The target was a cytoplasmic protein from Hyphomicrobiales, or possibly one domain of it.

Target sequence: MNRQELERAQSHSVHNRAELETSRRCGCFHCESVFTASAVLHWTDRSRVQGEWTALCPSCGIDSVIGDAAGFGMSPVFLREMKDRWFGSGRA

Starting nanobody, numbered sequentially along the chain: QVQLQESGGGLVQPGGSLRLSCAASGFTLSDYSMSWVRQAPGEGREWVSTIAGDEGVTYYADSVKGRFTIARDNVKNTLYLLMDSLKSDDTAVYYCARLASIGRLGDYWGQGTQVTVSS

Predicted starting complex, target first:
């Protein structure tokens, strides 16, 4: 993915409850786990309307969750490229 | 406005314990997910632990599970990392971070506190 695609994908990791709930699969680009929206138990940004809440990953608690309704497949390659861009070896 | 200041690091023997503190100002700590991240010399930053949401749900990296405890004191607006059974591999600068977006992680951490585990 080029830089603009990586940044567009990252923008779907915030305020995304409504999009996750229409996704078949969700993925975390911090810990690379894949799950359905029903696995998300905790949300942040809860001062917003409910559909704009931000998911916390059920495995690591990081707000790095994207659903496939964003137009990105939840493949190992996609999650690894996102991890390398946003968390790489020099970042947490 | 937003400021995080870590403290409590030091030199400790293997098997020892430390408590790190992170004083938060400019925001209410319990309104956000808060994390500890560490960086060893010559290495990338490694996520350690997160305490999330109003309920205070805790998450840990596999490398620290059972040894470290994340906690917060909402009256003092302070985040803690209780580290037990320390190993040489735990030697690092420890940072606290307010969870916002991963792309904004650098805007919400302090200068860090050094932990050195040495025999």
């Amino acid at each position: 993915m080029n830089r603009q695609e990586l940044e567009r994908a990252q923008s779907h990791s915030v305020h995304n409850r409504a999009e996750l709930e229409t996704s078949r699969r969700c993925g975390c680009f911090h810990c690379e786990s894949v799950f359905t929206a029903s696995a998300v138990l905790h949300w942040t940004d809860r001062s917003r309307v409910q559909g704009e809440w931000t998911a916390l990953c059920p495995s690591c608690g990081i707000d790095s969750v994207i659903g496939d309704a964003a137009g990105f497949g939840m493949s190992p390659v996609f999650l690894r490229e996102m991890k390398d861009r946003w968390f790489g070896s020099g970042r947490a | 406005q937003v400021q995080l200041q870590e403290s409590g690091g030091g030199l400790v023997q293997p098997g020892g314990s430390l408590r790190l503190s992170c004083a938060a100002s400019g925001f209410t700590l319990s309104d956000y997910s808060m994390s500890w991240v560490r960086q060893a010399p010559g290495e990338g930053r490694e996520w350690v632990s997160t305490i999330a949401g109003d309920e205070g749900v805790t998450y840990y990296a596999d490398s620290v599970k059972g040894r470290f405890t994340i906690a917060r004191d909402n009256v003092k607006n302070t985040l803690y990392l209780l580290m037990d059974s320390l190993k040489s591999d735990d030697t690092a600068v420890y940072y606290c971070a307010r969870l916002a977006s991963i792309g904004r992680l650098g805007d919400y951490w302090g200068q860090g506190t050094q932990v050195t585990v040495s025999s």

All structures and binding effects described here were predicted by computer, not measured in a laboratory.

The first mutant was p.Ser33Ala/p.Gly53Val. In the starting binder, Ser33 of CDR1 only grazed the target's Leu56, and Gly53 of CDR2 had no consistent partner. The mutant ranked higher and became the template for further mutations. Ala33 rested against target Leu56 and hydrogen-bonded through its backbone to Thr44, while Val53 lay against target Arg46. The binder's Asp31, Tyr32 and Asp54 also gained contacts with target Arg46, Asp45 and His42, respectively. Compact nonpolar side chains may have seated both loops more closely, although neither mutation was tested alone.

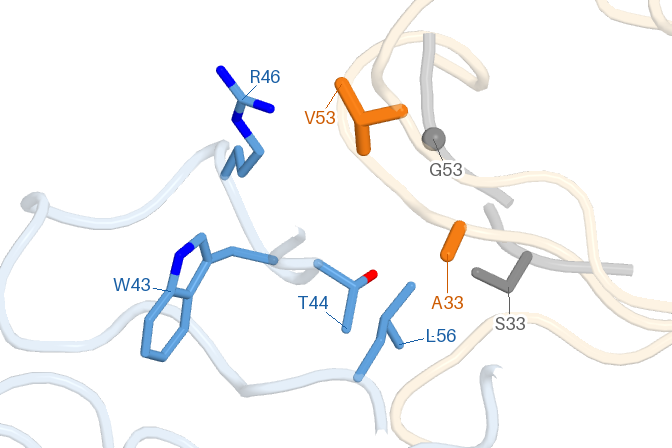
The p.Ser33Ala/p.Gly53Val sites, with old side chains in gray, new ones in orange, and target Trp43, Thr44, Arg46 and Leu56 in blue. Here and below, any dashes link polar atoms that lie close in one sampled model; the text follows the consensus of the predictions, so the two can differ.

Next, p.Tyr32Asn/p.Tyr59Met replaced two binder tyrosines. Tyr32 had touched target Asp45 and hydrogen-bonded to Ser47, and Tyr59, in CDR2, had covered target Cys60 and Gly61. This was a far poorer predicted binder, so the template was kept. No reliable complex emerged, perhaps because neither replacement offered a broad, flat ring to the target's loops.

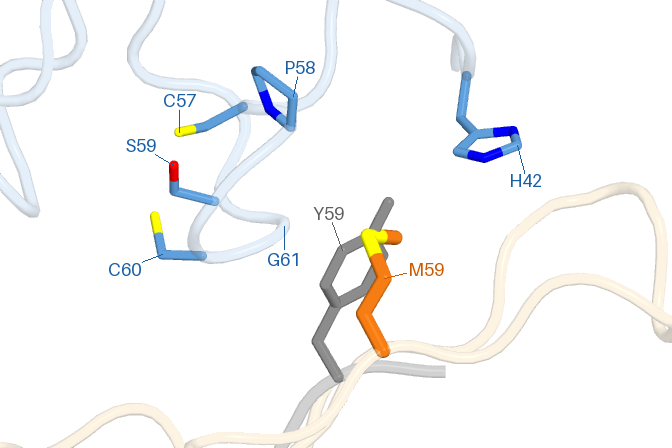
The p.Tyr59Met site beside target His42, Ser59, Cys60 and Gly61.

In p.Thr50Asp/p.Ala100Leu, the mutations fell on CDR2's Thr50, which sat against target Gly61, and CDR3's Ala100, which met target Thr54 and Asp63. The mutant came out far behind in the prediction and was dropped. Its placement was uncertain. Burying a carboxylate or crowding the space around the alanine could each have been responsible.

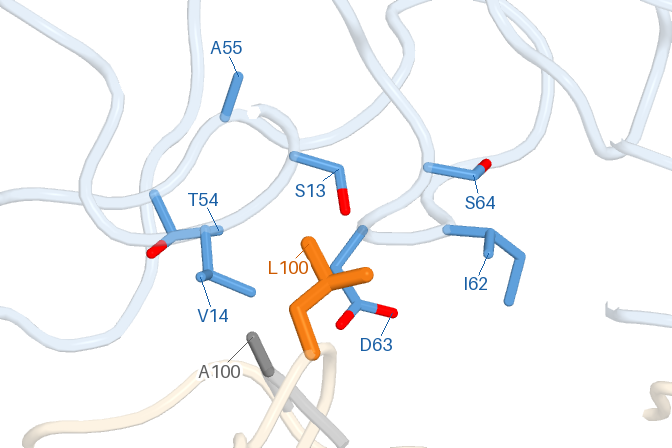
The p.Ala100Leu mutation laid onto the template's pose, near target Thr54, Ile62 and Asp63.

The single mutation p.Tyr32Arg exchanged the binder ring that contacted target Asp45 and Ser47 for a flexible, positive side chain. The modelled interaction got weaker, and tyrosine stayed. Arg32 formed a salt bridge with target Asp45, but the bond to Ser47 disappeared, as did the backbone pairing of binder Asp31 with target Arg46. Matching the charge apparently did not make up for a looser fit along this loop.

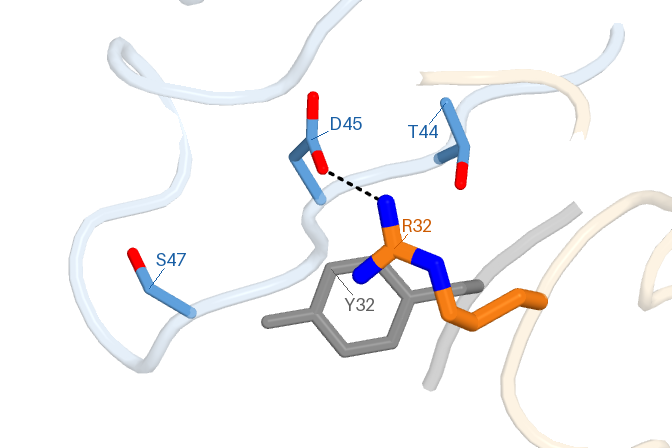
The p.Tyr32Arg site with target Thr44, Asp45 and Ser47.

The mutant p.Ala33Leu/p.Asp54Ile altered binder Ala33, which contacted target Thr44 and Leu56, and CDR2's Asp54, which hydrogen-bonded to target His42 and formed a salt bridge with Arg46. It ranked far lower and was set aside, with no dependable binding geometry. Leucine may have been too large for the alanine's niche, though the loss of the aspartate could not be assessed separately.

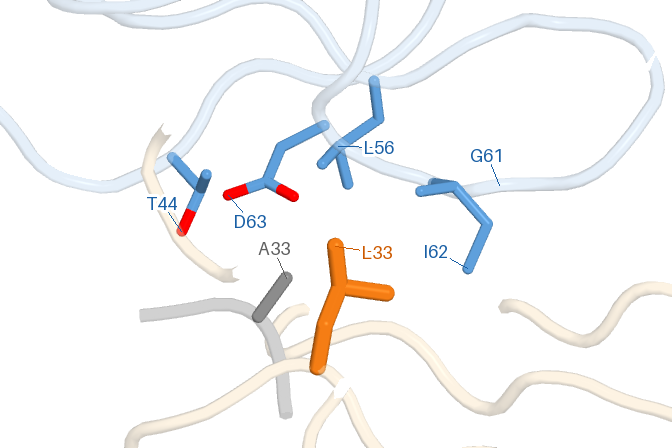
The p.Ala33Leu site among target Thr44, Leu56, Gly61, Ile62 and Asp63.

Within CDR3, p.Leu99Ile/p.Ile102Gly changed Leu99, which touched target Thr44 and Asp63, and Ile102, which leaned on target Phe87. The pair was predicted to boost binding and was carried forward. Ile99 retained a backbone hydrogen bond to target Thr44 and the contact with Asp63. The Gly102 backbone now bonded to target Gln10, Ser13 and Asp63, and neighboring binder Gly103 also bonded to that aspartate. Glycine's small size and flexibility plausibly let the main chain approach this polar patch, but its contribution was not isolated.

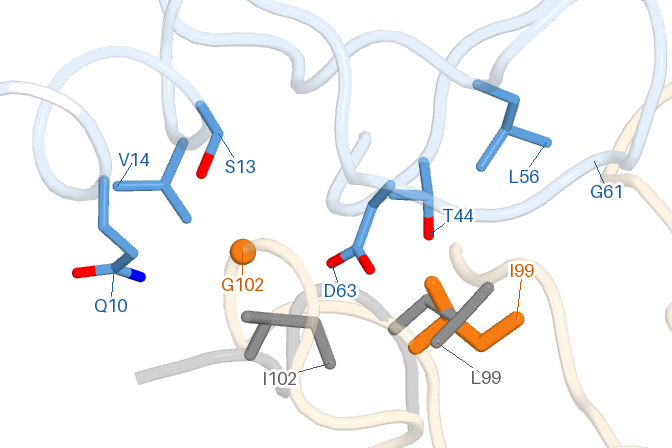
The p.Leu99Ile/p.Ile102Gly sites with target Gln10, Ser13, Thr44 and Asp63.

With p.Thr50Tyr, an aromatic ring replaced the binder threonine lying against target Gly61. The modelled interaction became much weaker, and the template stood. The nanobody could not be positioned with confidence, suggesting that there was too little room for a ring so close to the target's backbone.

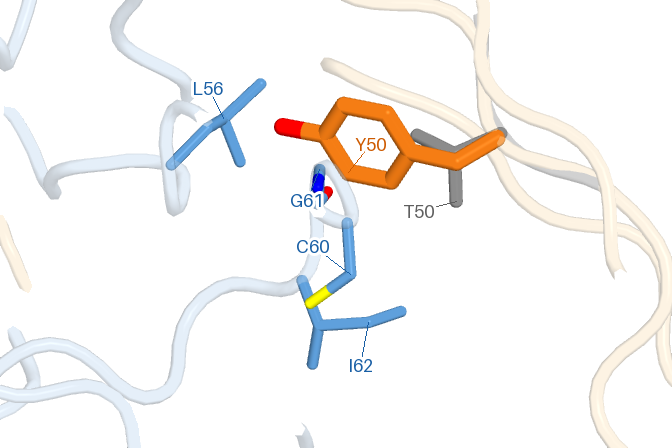
The p.Thr50Tyr mutation overlaid on the template's pose, beside target Leu56, Cys60, Gly61 and Ile62.

The mutant p.Val57Pro/p.Asp107Gly changed CDR2's Val57, which touched target His42, and CDR3's Asp107, which had no lasting target contact. It ranked far lower and was not kept. Pro57 still met target His42, now joined by binder Ala52. However, binder Asp54 lost its hydrogen bond to that histidine, and binder Asp31 and Tyr32 lost theirs to target Asp45. Proline restricts a backbone and glycine loosens it, so either might have shifted the loops.

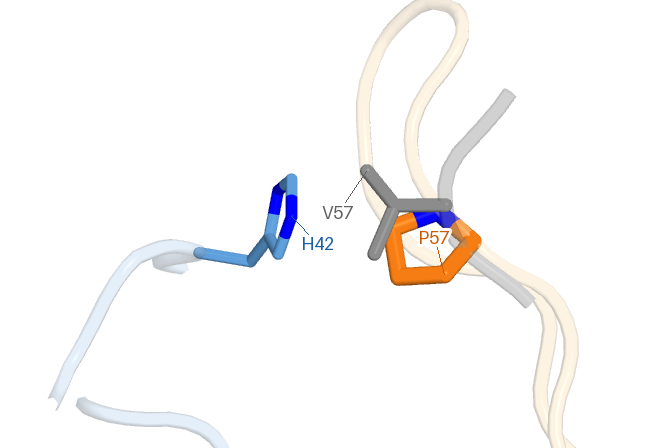
The p.Val57Pro site next to target His42.

In p.Val57Leu/p.Gly102Ala, two binder residues each grew by one carbon: Val57, beside target His42, and Gly102, whose backbone bonded to target Gln10, Ser13 and Asp63. The change was predicted to diminish binding sharply and was discarded. No trustworthy pose was available to inspect. Even a methyl group at position 102 may have obstructed the close approach of CDR3, although the leucine could also have contributed.

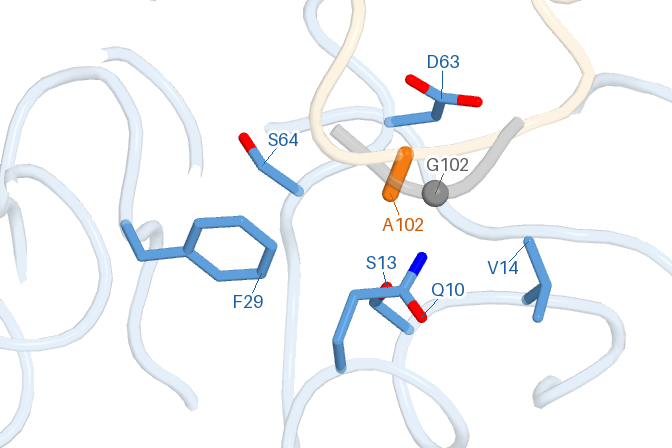
The p.Gly102Ala site with target Gln10, Ser13, Val14 and Asp63.

Then p.Asp54Ser/p.Gly103Pro replaced binder Asp54, the partner of target His42 and Arg46, and binder Gly103, whose backbone bonded to target Asp63. This mutant fell far behind in the prediction, leaving the template unchanged. Its binding mode was unresolved. Proline lacks an amide hydrogen and might have distorted CDR3, but the serine's share of the effect remained unknown.

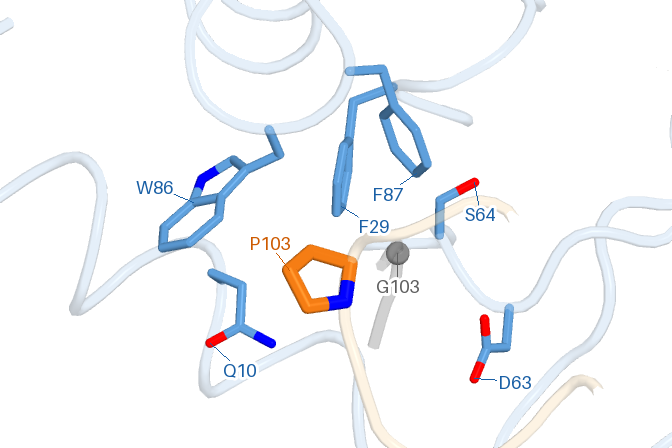
The p.Gly103Pro site near target Gln10, Asp63, Trp86 and Phe87.

On its own, p.Gly103His put an imidazole ring on the same binder glycine that bonded to target Asp63. It was a better predicted binder and became the template. His103 nestled against target Gln10 and Trp86. The position's backbone bonds to Asp63 were lost, as were those from binder Gly102 to target Gln10 and Ser13 in this model. Packing against the two helical residues seemed to outweigh those losses.

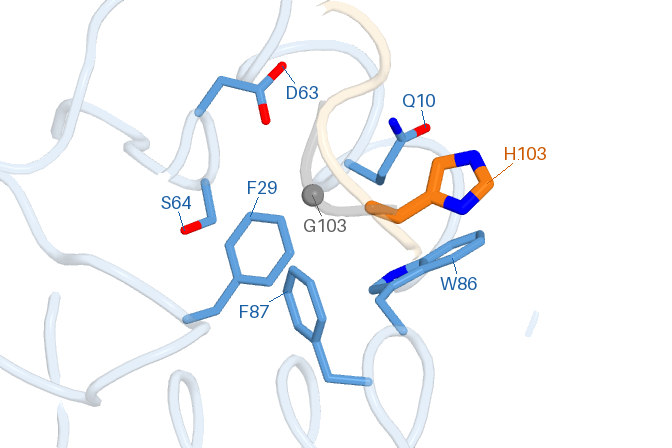
The p.Gly103His site near target Gln10, Asp63, Trp86 and Phe87.

The mutant p.Tyr32Lys/p.Ala52Arg placed positive charges at binder Tyr32, which hydrogen-bonded to target Asp45 and Ser47, and CDR2's Ala52, which lightly brushed target His42 and Leu56. It ranked much lower and was abandoned. No convincing complex was obtained. Removing the tyrosine was probably costly, as with p.Tyr32Arg, and arginine may not have fitted at position 52.

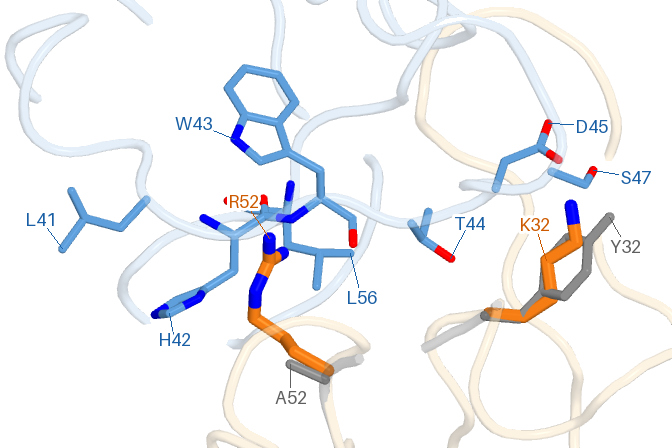
The p.Tyr32Lys/p.Ala52Arg mutations laid onto the template's pose, with target His42, Asp45, Ser47 and Leu56.

In p.Leu29Phe/p.Ile99Leu, CDR1's Leu29 had no regular target contact, while CDR3's Ile99, returning to its starting identity, contacted target Thr44 and Asp63. The mutant came out ahead in the prediction and was adopted as the template. Leu99 kept those contacts and added target Ile62, and binder Ala100 reached target Asp45. Phe29 gained no steady partner, and binder Asp54 let go of target His42 and Arg46, suggesting that those interactions were dispensable. Better leucine packing or an internal effect of phenylalanine was possible, but the contacts did not settle which.

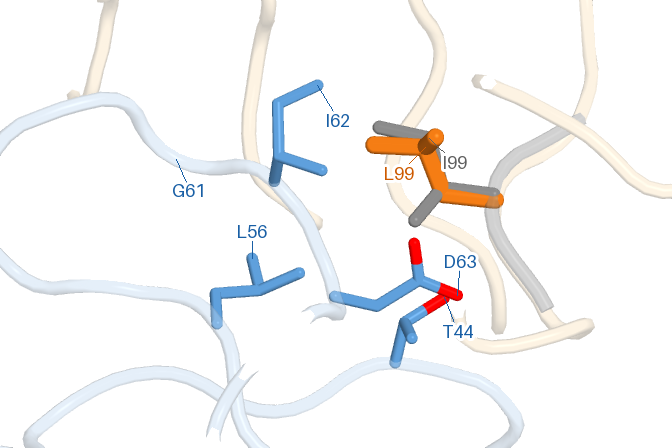
The p.Ile99Leu site among target Thr44, Leu56, Ile62 and Asp63.

With p.Tyr32Leu/p.Leu99Val, smaller side chains replaced binder Tyr32, bonded to target Asp45 and Ser47, and binder Leu99, in contact with target Thr44, Ile62 and Asp63. The modelled interaction got far weaker, and neither mutation was retained. Val99 preserved the leucine's partners, whereas Leu32 touched target Asp45 without hydrogen bonding. Binder Asp31 and Ala100 also slipped away from target Ser47 and Asp45, respectively. This pointed to the missing phenol group, without excluding an effect of valine.

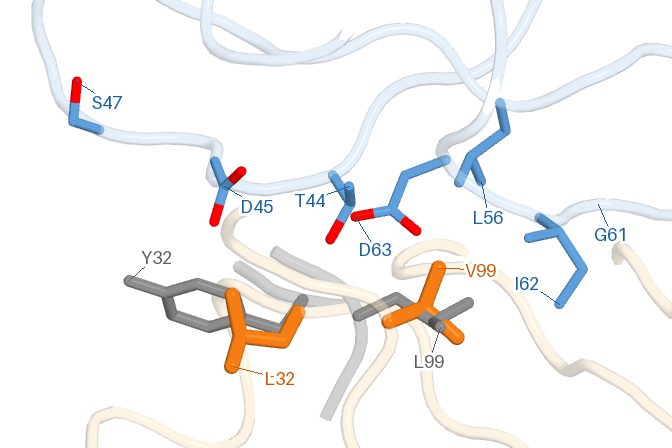
The p.Tyr32Leu/p.Leu99Val sites with target Thr44, Asp45, Ser47, Ile62 and Asp63.

The mutant p.Asp31Asn/p.Gly102Pro altered CDR1's Asp31, paired backbone to backbone with target Asp45 and Arg46, and binder Gly102, which in this template bonded to target Ser13 and Asp63. It was a much poorer predicted binder and was dropped. Asn31 maintained the pairing, but Pro102 bonded only to target Gln10. Binder Tyr32 lost its hydrogen bonds, and binder Leu99 traded packing with target Ile62 for Thr44. Proline's rigid ring seemed the likelier cause, although it was not tested alone.

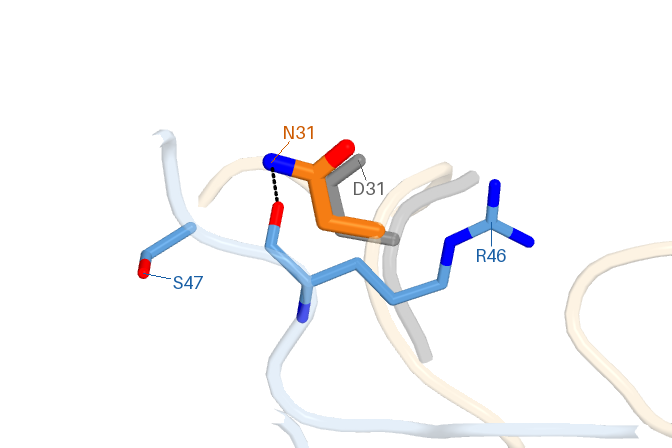
The p.Asp31Asn site beside target Arg46 and Ser47.

In p.Val53Ser/p.Gly102Phe, binder Val53 had lain against target Arg46, and binder Gly102 had bonded to target Ser13 and Asp63. The pair was predicted to diminish binding greatly, so the template remained. Ser53 merely skimmed target Trp43 and Arg46. Phe102 reached target Phe87 but lacked the glycine's backbone bonds, and binder Tyr32 again lost its hydrogen bonds. The aromatic contact apparently could not offset the combined loss of polar bonds and valine packing.

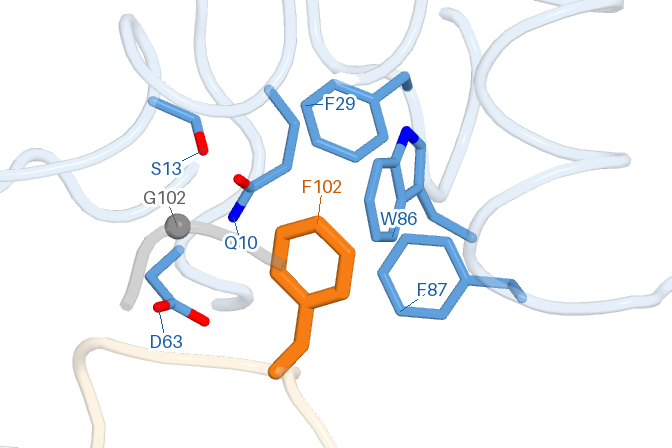
The p.Gly102Phe site, with the template laid onto the mutant's pose, near target Ser13, Asp63, Trp86 and Phe87.

The best design overall was p.Leu29Phe/p.Ser33Ala/p.Gly53Val/p.Ile102Gly/p.Gly103His. It ranked far higher than the starting nanobody, and its interface was predicted with confidence.

Final sequence: QVQLQESGGGLVQPGGSLRLSCAASGFTFSDYAMSWVRQAPGEGREWVSTIAVDEGVTYYADSVKGRFTIARDNVKNTLYLLMDSLKSDDTAVYYCARLASGHRLGDYWGQGTQVTVSS

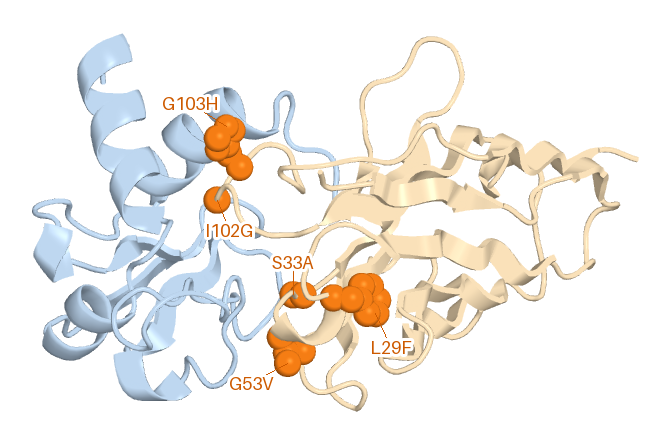
The whole final complex, with the target in pale blue, the binder in pale orange and side chains that differ from the start as orange spheres.

Taken together, the predictions favored a binder that brought its backbone close to the target. Along the target loop from Thr44 to Ser47, that meant main-chain hydrogen bonds from binder positions 31, 33 and 99, a small Ala33, a nonpolar Val53, and Tyr32 for both packing and hydrogen bonding. The target stretch from Ser59 to Ile62 was covered by the binder's aromatic Trp47 and Tyr59, compact Thr50 and aliphatic Leu99, while binder Ala52 and Val57 met target His42. In CDR3, small residues at 100 to 102, especially glycine at 102, presented backbone to target Gln10, Ser13 and Asp63, and His103 added a ring against target Gln10 and Trp86.

The predictions most directly disfavored a large ring at binder position 50 and the exchange of Tyr32 for a salt-bridging arginine. On the less certain evidence of paired mutations, they also argued against other replacements of Tyr32, loss of the Tyr59 ring, added bulk at 33, 52, 100 or 102, and proline at 57, 102 or 103.